Interviewer: The lone tryptophan of our terminase target sits beside a phenylalanine in a largely helical site. The target sequence, possibly one domain of the protein, is: MERKSELLEQLPDDATRSMMEPLIDDIVFLEEMLHNLRKLPFIRISDKDPNRQKATPAAKQYKEMLQQYNNSMKVLRSAMNKNDDGDDSELRKWFKNRAA

The starting minibinder is: SPELEQKIDALAISIRGAVRLVVLLAQNPDLSPAVDAATIARIRQLQDELAELEKLIRASDVDPDKRAKFLAEVRRLQRQLREAIEAVRRRSQ

Here is the predicted structure of the unmutated complex.
Amino acid sequence: MERKSELLEQLPDDATRSMMEPLIDDIVFLEEMLHNLRKLPFIRISDKDPNRQKATPAAKQYKEMLQQYNNSMKVLRSAMNKNDDGDDSELRKWFKNRAA
Amino acid sequence: SPELEQKIDALAISIRGAVRLVVLLAQNPDLSPAVDAATIARIRQLQDELAELEKLIRASDVDPDKRAKFLAEVRRLQRQLREAIEAVRRRSQ
């Protein structure tokens, strides 16, 4: 089963699916990348001092992508639980935050 | 049409954020072949999304100065994606 289809099916209607599709594309990509990055070493020995440990590039990238994943999932969960009186303020926040 | 302009702006913001992430991944040579493959696939998807955004901008009735700014943004993002995919491909030899 494709992960994108699983997420889209949980949304209440076709209009919401169309609106949220770019967010879901991001979520699917973020999940794949988080899965792959966490298999890499997160700690390395410093080139300058063998007794020092440093974060790897994978660890730094993982941290940033996890933050974006958590934010995106909050927006998606809001859209999945939306009722007829629903507040879409998380979606507005998500678009605003991506503008940097 | 203010509604169409809002849609274009929202989509552009979303694509800009996604492009920033793949650019960061492309600059990082210490990642795995699996990460590189996923990055290339995402870049191609974003290239398609930018092409669709360009079609929306060109079909819109937004004022010409705003349209020119939107198209300039699309061109910058396309350039970044081309550079990113080339960088990933070079290190995958």

What kind of evidence do we have?

Designer: Every structure and binding outcome here is a computational estimate, and none has been measured. Each variant is built on the best design so far and compared with it.

Interviewer: What does R16I/N28F do to the binder?

Designer: It is about level by the score, so the starting design stays. The binder adopts a different pose. Its loop residue 28 goes from grazing target P57 to lying against N71, K74 and V75, while position 16 remains peripheral.

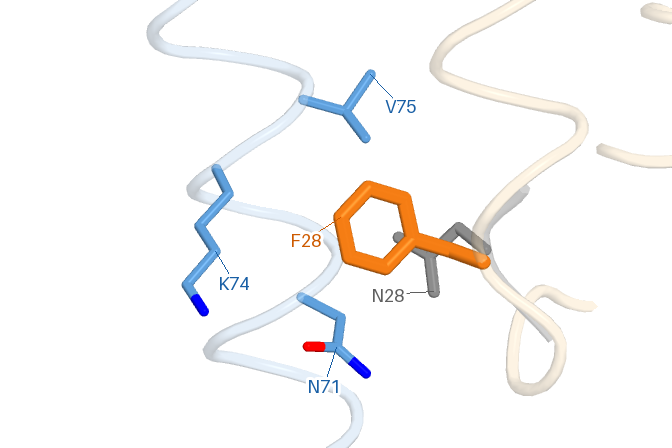
N28F with target N71, K74 and V75, the old binder overlaid on the new pose (old side chain gray, new orange, target blue). Dashes in these pictures mark polar contacts in a single prediction; the text counts only contacts that most of the models share.

Interviewer: What about L25F/N28D/R42Q/E49D?

Designer: It is a far poorer predicted binder, with no reliable placement. Binder L25 originally nestles against target F29, M33, Q61 and M65, and binder R42 forms a salt bridge with target D26. Losing that charge pair may hurt, but the mutations cannot be separated.

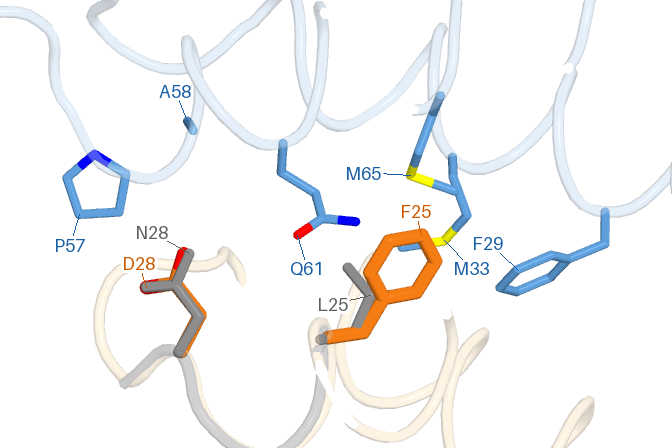
L25F/N28D on the earlier pose, with target F29, M33, P57 and M65.

Interviewer: And R20H/A34T/V35S/E49T?

Designer: The calculation strongly disfavors it, and its pose is uncertain. Plausibly, histidine fails to keep binder R20's salt bridge with target E64, and a small polar serine cannot replace binder V35 against target M33, N36 and L37.

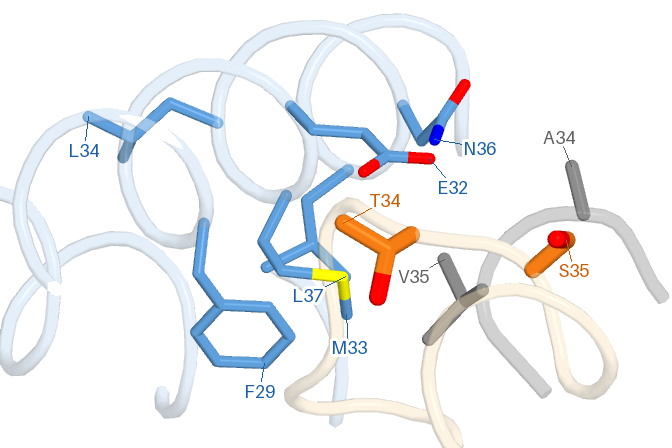
A34T/V35S on the earlier pose, with target M33, N36 and L37.

Interviewer: How does E49Y fare?

Designer: The modelled interface improves, and the mutation is kept. In the binder's second helix, E49 puts a negative charge near target D25. Tyrosine instead rests against that aspartate and hydrogen-bonds to it, probably turning a repulsion into an attraction.

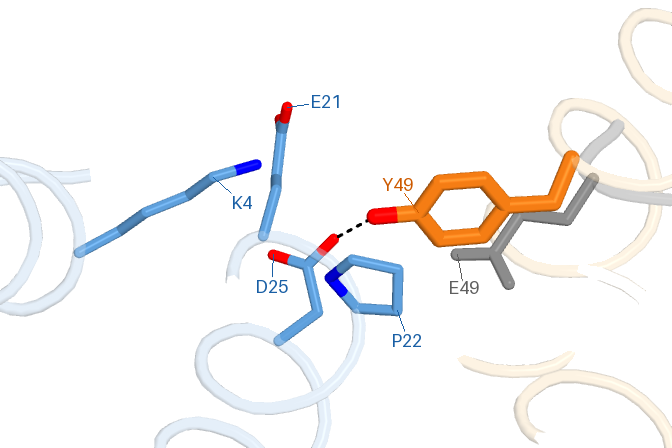
E49Y with target K4, E21, P22 and D25.

Interviewer: What happens with I13V/L24Q?

Designer: This variant is superior by the score and becomes the best design so far. In the binder's first helix, position 13 gives up contact with target R98 and A99. Binder L24 has no steady partner, whereas Q24 hydrogen-bonds to target Q61 and E64. An amide likely suits that polar patch, though neither mutation appears alone.

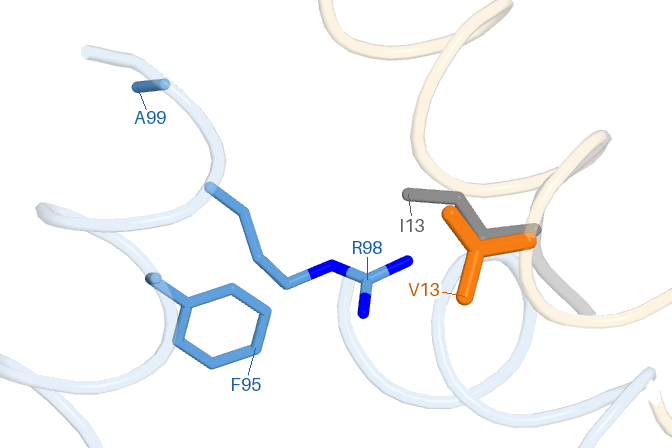
I13V with target F95, R98 and A99.

Interviewer: What comes of A10V/V35Q?

Designer: The modelled interface deteriorates sharply. Binder V10 reaches target F95. Binder Q35 keeps target M33 and hydrogen-bonds to the N36 backbone, but loses L37. A polar side chain may be a poor match for that greasy spot, even with a new hydrogen bond.

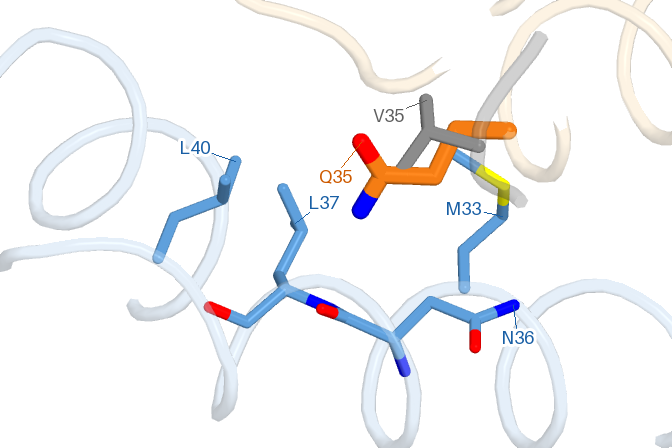
V35Q with target M33, N36, L37 and L40.

Interviewer: And V35W/A38Y/R42K/Q45S?

Designer: It is far inferior by the score, with no dependable pose. Large rings replace small binder residues that sit against target M33, L37 and E32, so crowding is possible. Serine may also be too short to keep binder Q45's hydrogen bond to target D25.

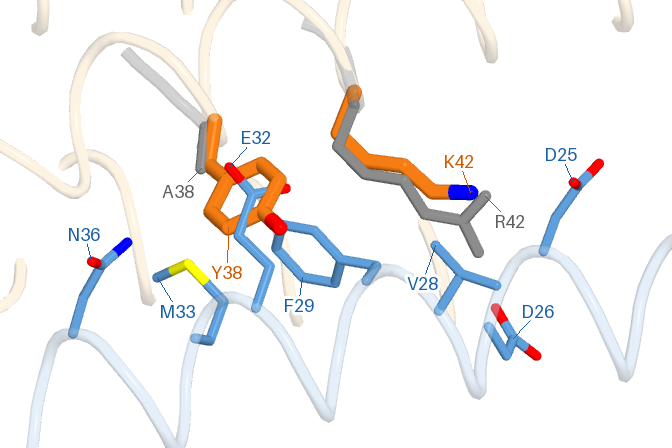
A38Y/R42K on the earlier pose, with target D25, D26, F29 and E32.

Interviewer: How about Q24M/A34L?

Designer: This is a poorer predicted binder. Its M24 still touches target Q61 and E64, but without glutamine's hydrogen bonds, while its residue 34 only skims target N36 either way. The lost bonds are a likely cause, although contacts shift elsewhere too.

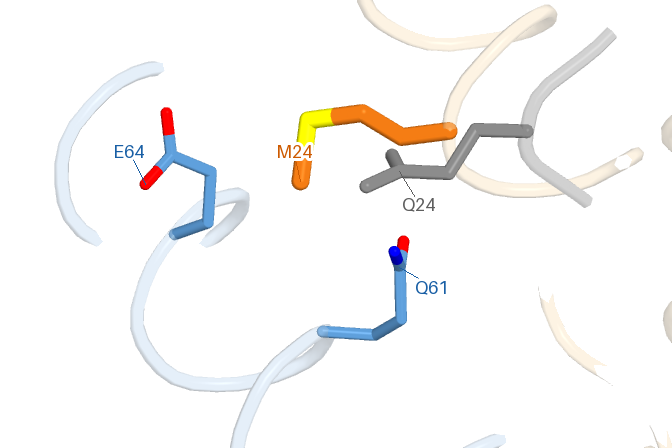
Q24M with target Q61 and E64.

Interviewer: What does S14V do?

Designer: The score hardly moves, so serine stays. Binder S14 only brushes target P22 and D26, while valine settles against P22 and W94. Binder L11 also gains target P22, and binder R42 loses target D25. Extra contact does not guarantee a predicted gain.

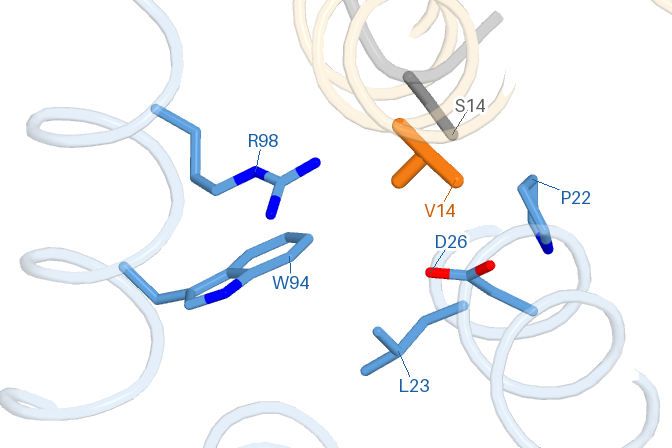
S14V with target P22, D26 and W94.

Interviewer: And Q24N/A34Y?

Designer: It is heavily disfavored by the calculation. The shorter amide of binder N24 bonds to target E64 but misses Q61, and binder Y34 finds no steady partner. Binder V35 and A38 also lose target L37 and E32, respectively, so either shorter reach or a disturbed second helix could be responsible.

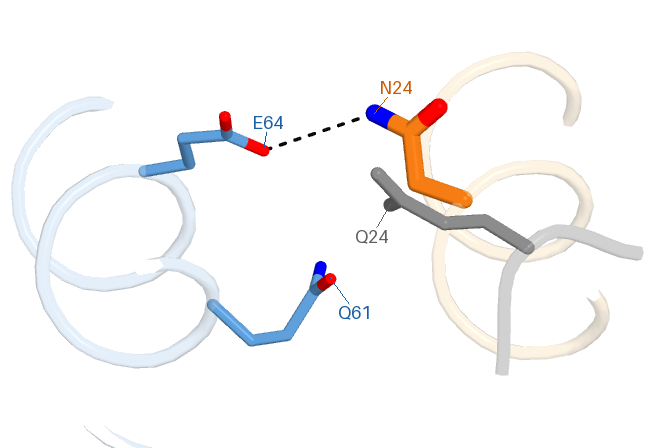
Q24N with target Q61 and E64.

Interviewer: Where does L31Q/A34I/R42T/Y49F land?

Designer: It is much inferior by the score, and no trustworthy pose emerges. Threonine cannot form binder R42's salt bridge with target D26, and phenylalanine lacks the hydroxyl for bonding to target D25. Binder L31, which lies against target L37, P57 and A58, also turns polar. Any of these could contribute.

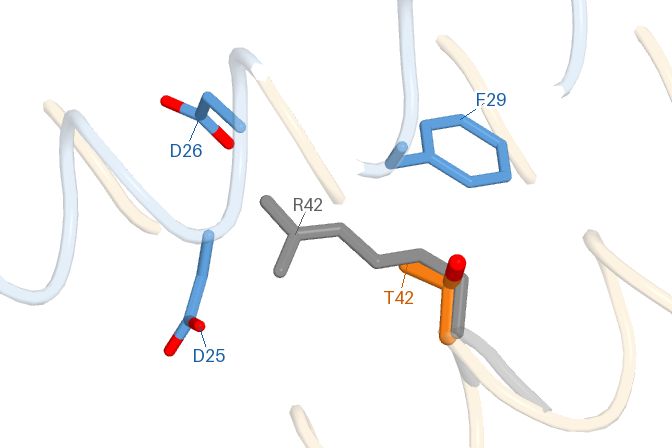
R42T on the earlier pose, with target D25, D26 and F29.

Interviewer: What about A10F/L21V/T39I/V88I?

Designer: The calculation favors it, and all four mutations are carried forward. Binder A10 merely grazes target R98, but F10 nests among target M19, M20, L91, W94 and F95. Binder position 21 trades target F29 for L30 while keeping M65. The binder's I39 remains marginal, and its I88, in the third helix, has no steady target contact. An aromatic ring filling a hydrophobic cluster is the likeliest explanation, though it is not isolated here.

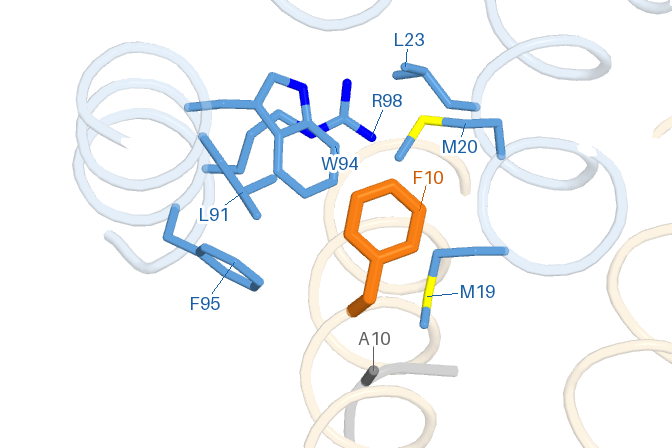
A10F with target M19, M20, L91, W94 and F95.

Interviewer: How does K7W/R20H/R42K/Q45H compare?

Designer: The modelled interface deteriorates. Binder W7 gains target M19 and W94, binder K42 preserves the salt bridge to target D26, and position 20 stays peripheral. However, binder H45 loses glutamine's hydrogen bond to target D25, and positions 42 and 49 no longer press against that aspartate. Loosening around D25 may outweigh the new contacts.

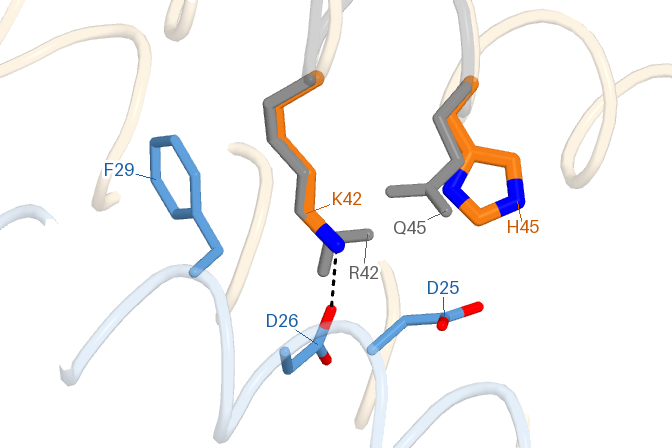
R42K/Q45H with target D25, D26 and F29.

Interviewer: And V13D/A18N/N28S/Q45T?

Designer: That gives a much poorer predicted binder. In the best design so far, binder V13 lies against target W94, F95 and R98, whereas aspartate only skirts F95 and K96, perhaps because its charge is unwelcome beside those rings. Binder S28 and T45 lose hydrogen bonds to target Q61 and D25, respectively. A new bond from binder N18 to target R98 apparently does not compensate.

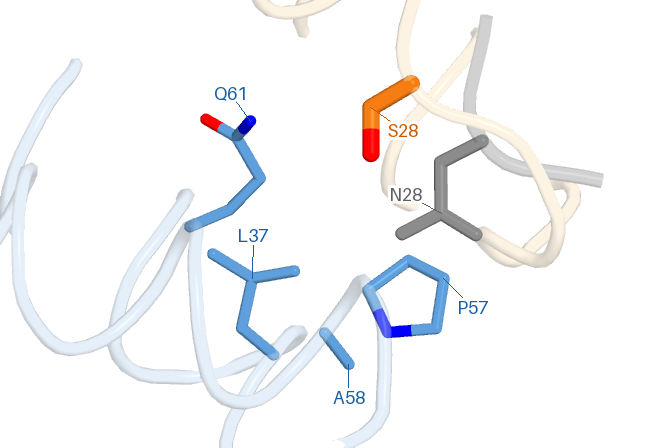
N28S with target L37, P57, A58 and Q61.

Interviewer: What happens with A18L/L25F/I39T/R42E?

Designer: The calculation disfavors it by a wide margin and cannot place it reliably. Reversing the charge of binder R42 would put a glutamate beside target D25 and D26, likely replacing the salt bridge with repulsion. The larger ring at binder position 25 may also fit poorly.

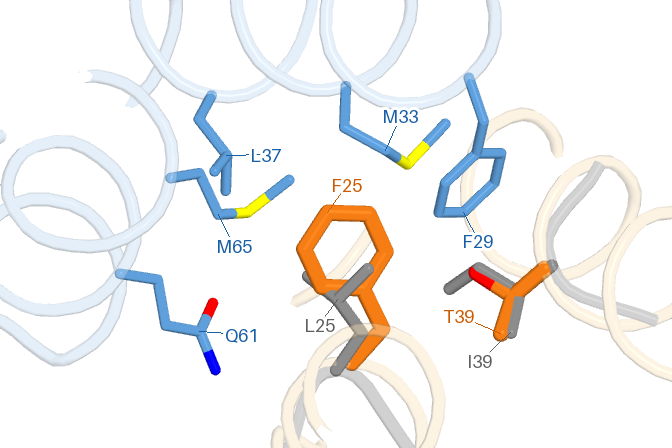
L25F/I39T on the earlier pose, with target F29, M33 and M65.

Interviewer: How about F10A/V13I/L25F/Y49K?

Designer: It is inferior by the score. Binder A10 retains only a glancing touch on target F95, and binder I13 moves from the target's aromatic pair to A99. Binder F25 exchanges target M33 for Q61, while binder K49 forms a salt bridge with target D25. Emptying the hydrophobic cluster plausibly costs more than that bridge returns.

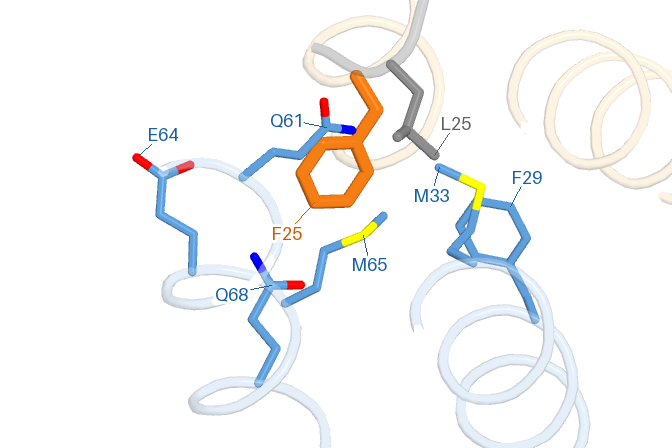
L25F with target F29, M33, Q61 and M65.

Interviewer: Which design is best overall?

Designer: It carries A10F/I13V/L21V/L24Q/T39I/E49Y/V88I and is a far better predicted binder than the start, with a confidently modelled interface. Its sequence is: SPELEQKIDFLAVSIRGAVRVVVQLAQNPDLSPAVDAAIIARIRQLQDYLAELEKLIRASDVDPDKRAKFLAEVRRLQRQLREAIEAIRRRSQ

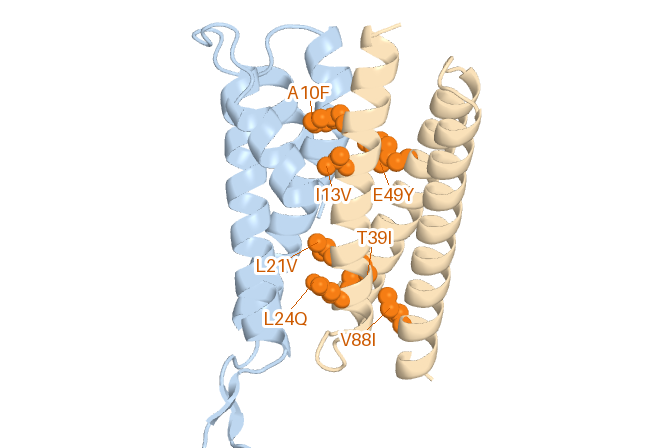
The final complex, with the target pale blue, the binder pale orange and side chains that differ from the start as orange spheres.

Interviewer: What does this target want from a binder?

Designer: The predictions favor a largely hydrophobic face on the binder's first helix. That means an aromatic ring at 10 among target M19, M20, L91, W94 and F95, a nonpolar residue at 13 beside it, and aliphatic side chains at 21, 22 and 25 over target F29, L30, M33 and M65. On the second helix, they favor a compact valine at 35 against target M33 and N36.

The polar patches appear to want matching partners. Binder Q24 and N28 hydrogen-bond with target Q61, the former through a backbone contact. Binder R42 pairs with target D26, and binder Q45 and Y49 hydrogen-bond to target D25.

The calculation disfavors variants with acids at binder positions 13, 42 or 49, polar or bulky residues at 35, or replacements for glutamine at 24 or 45. Only the gain from tyrosine over glutamate at 49 rests on a single mutation, so the other preferences are inferences from combined changes.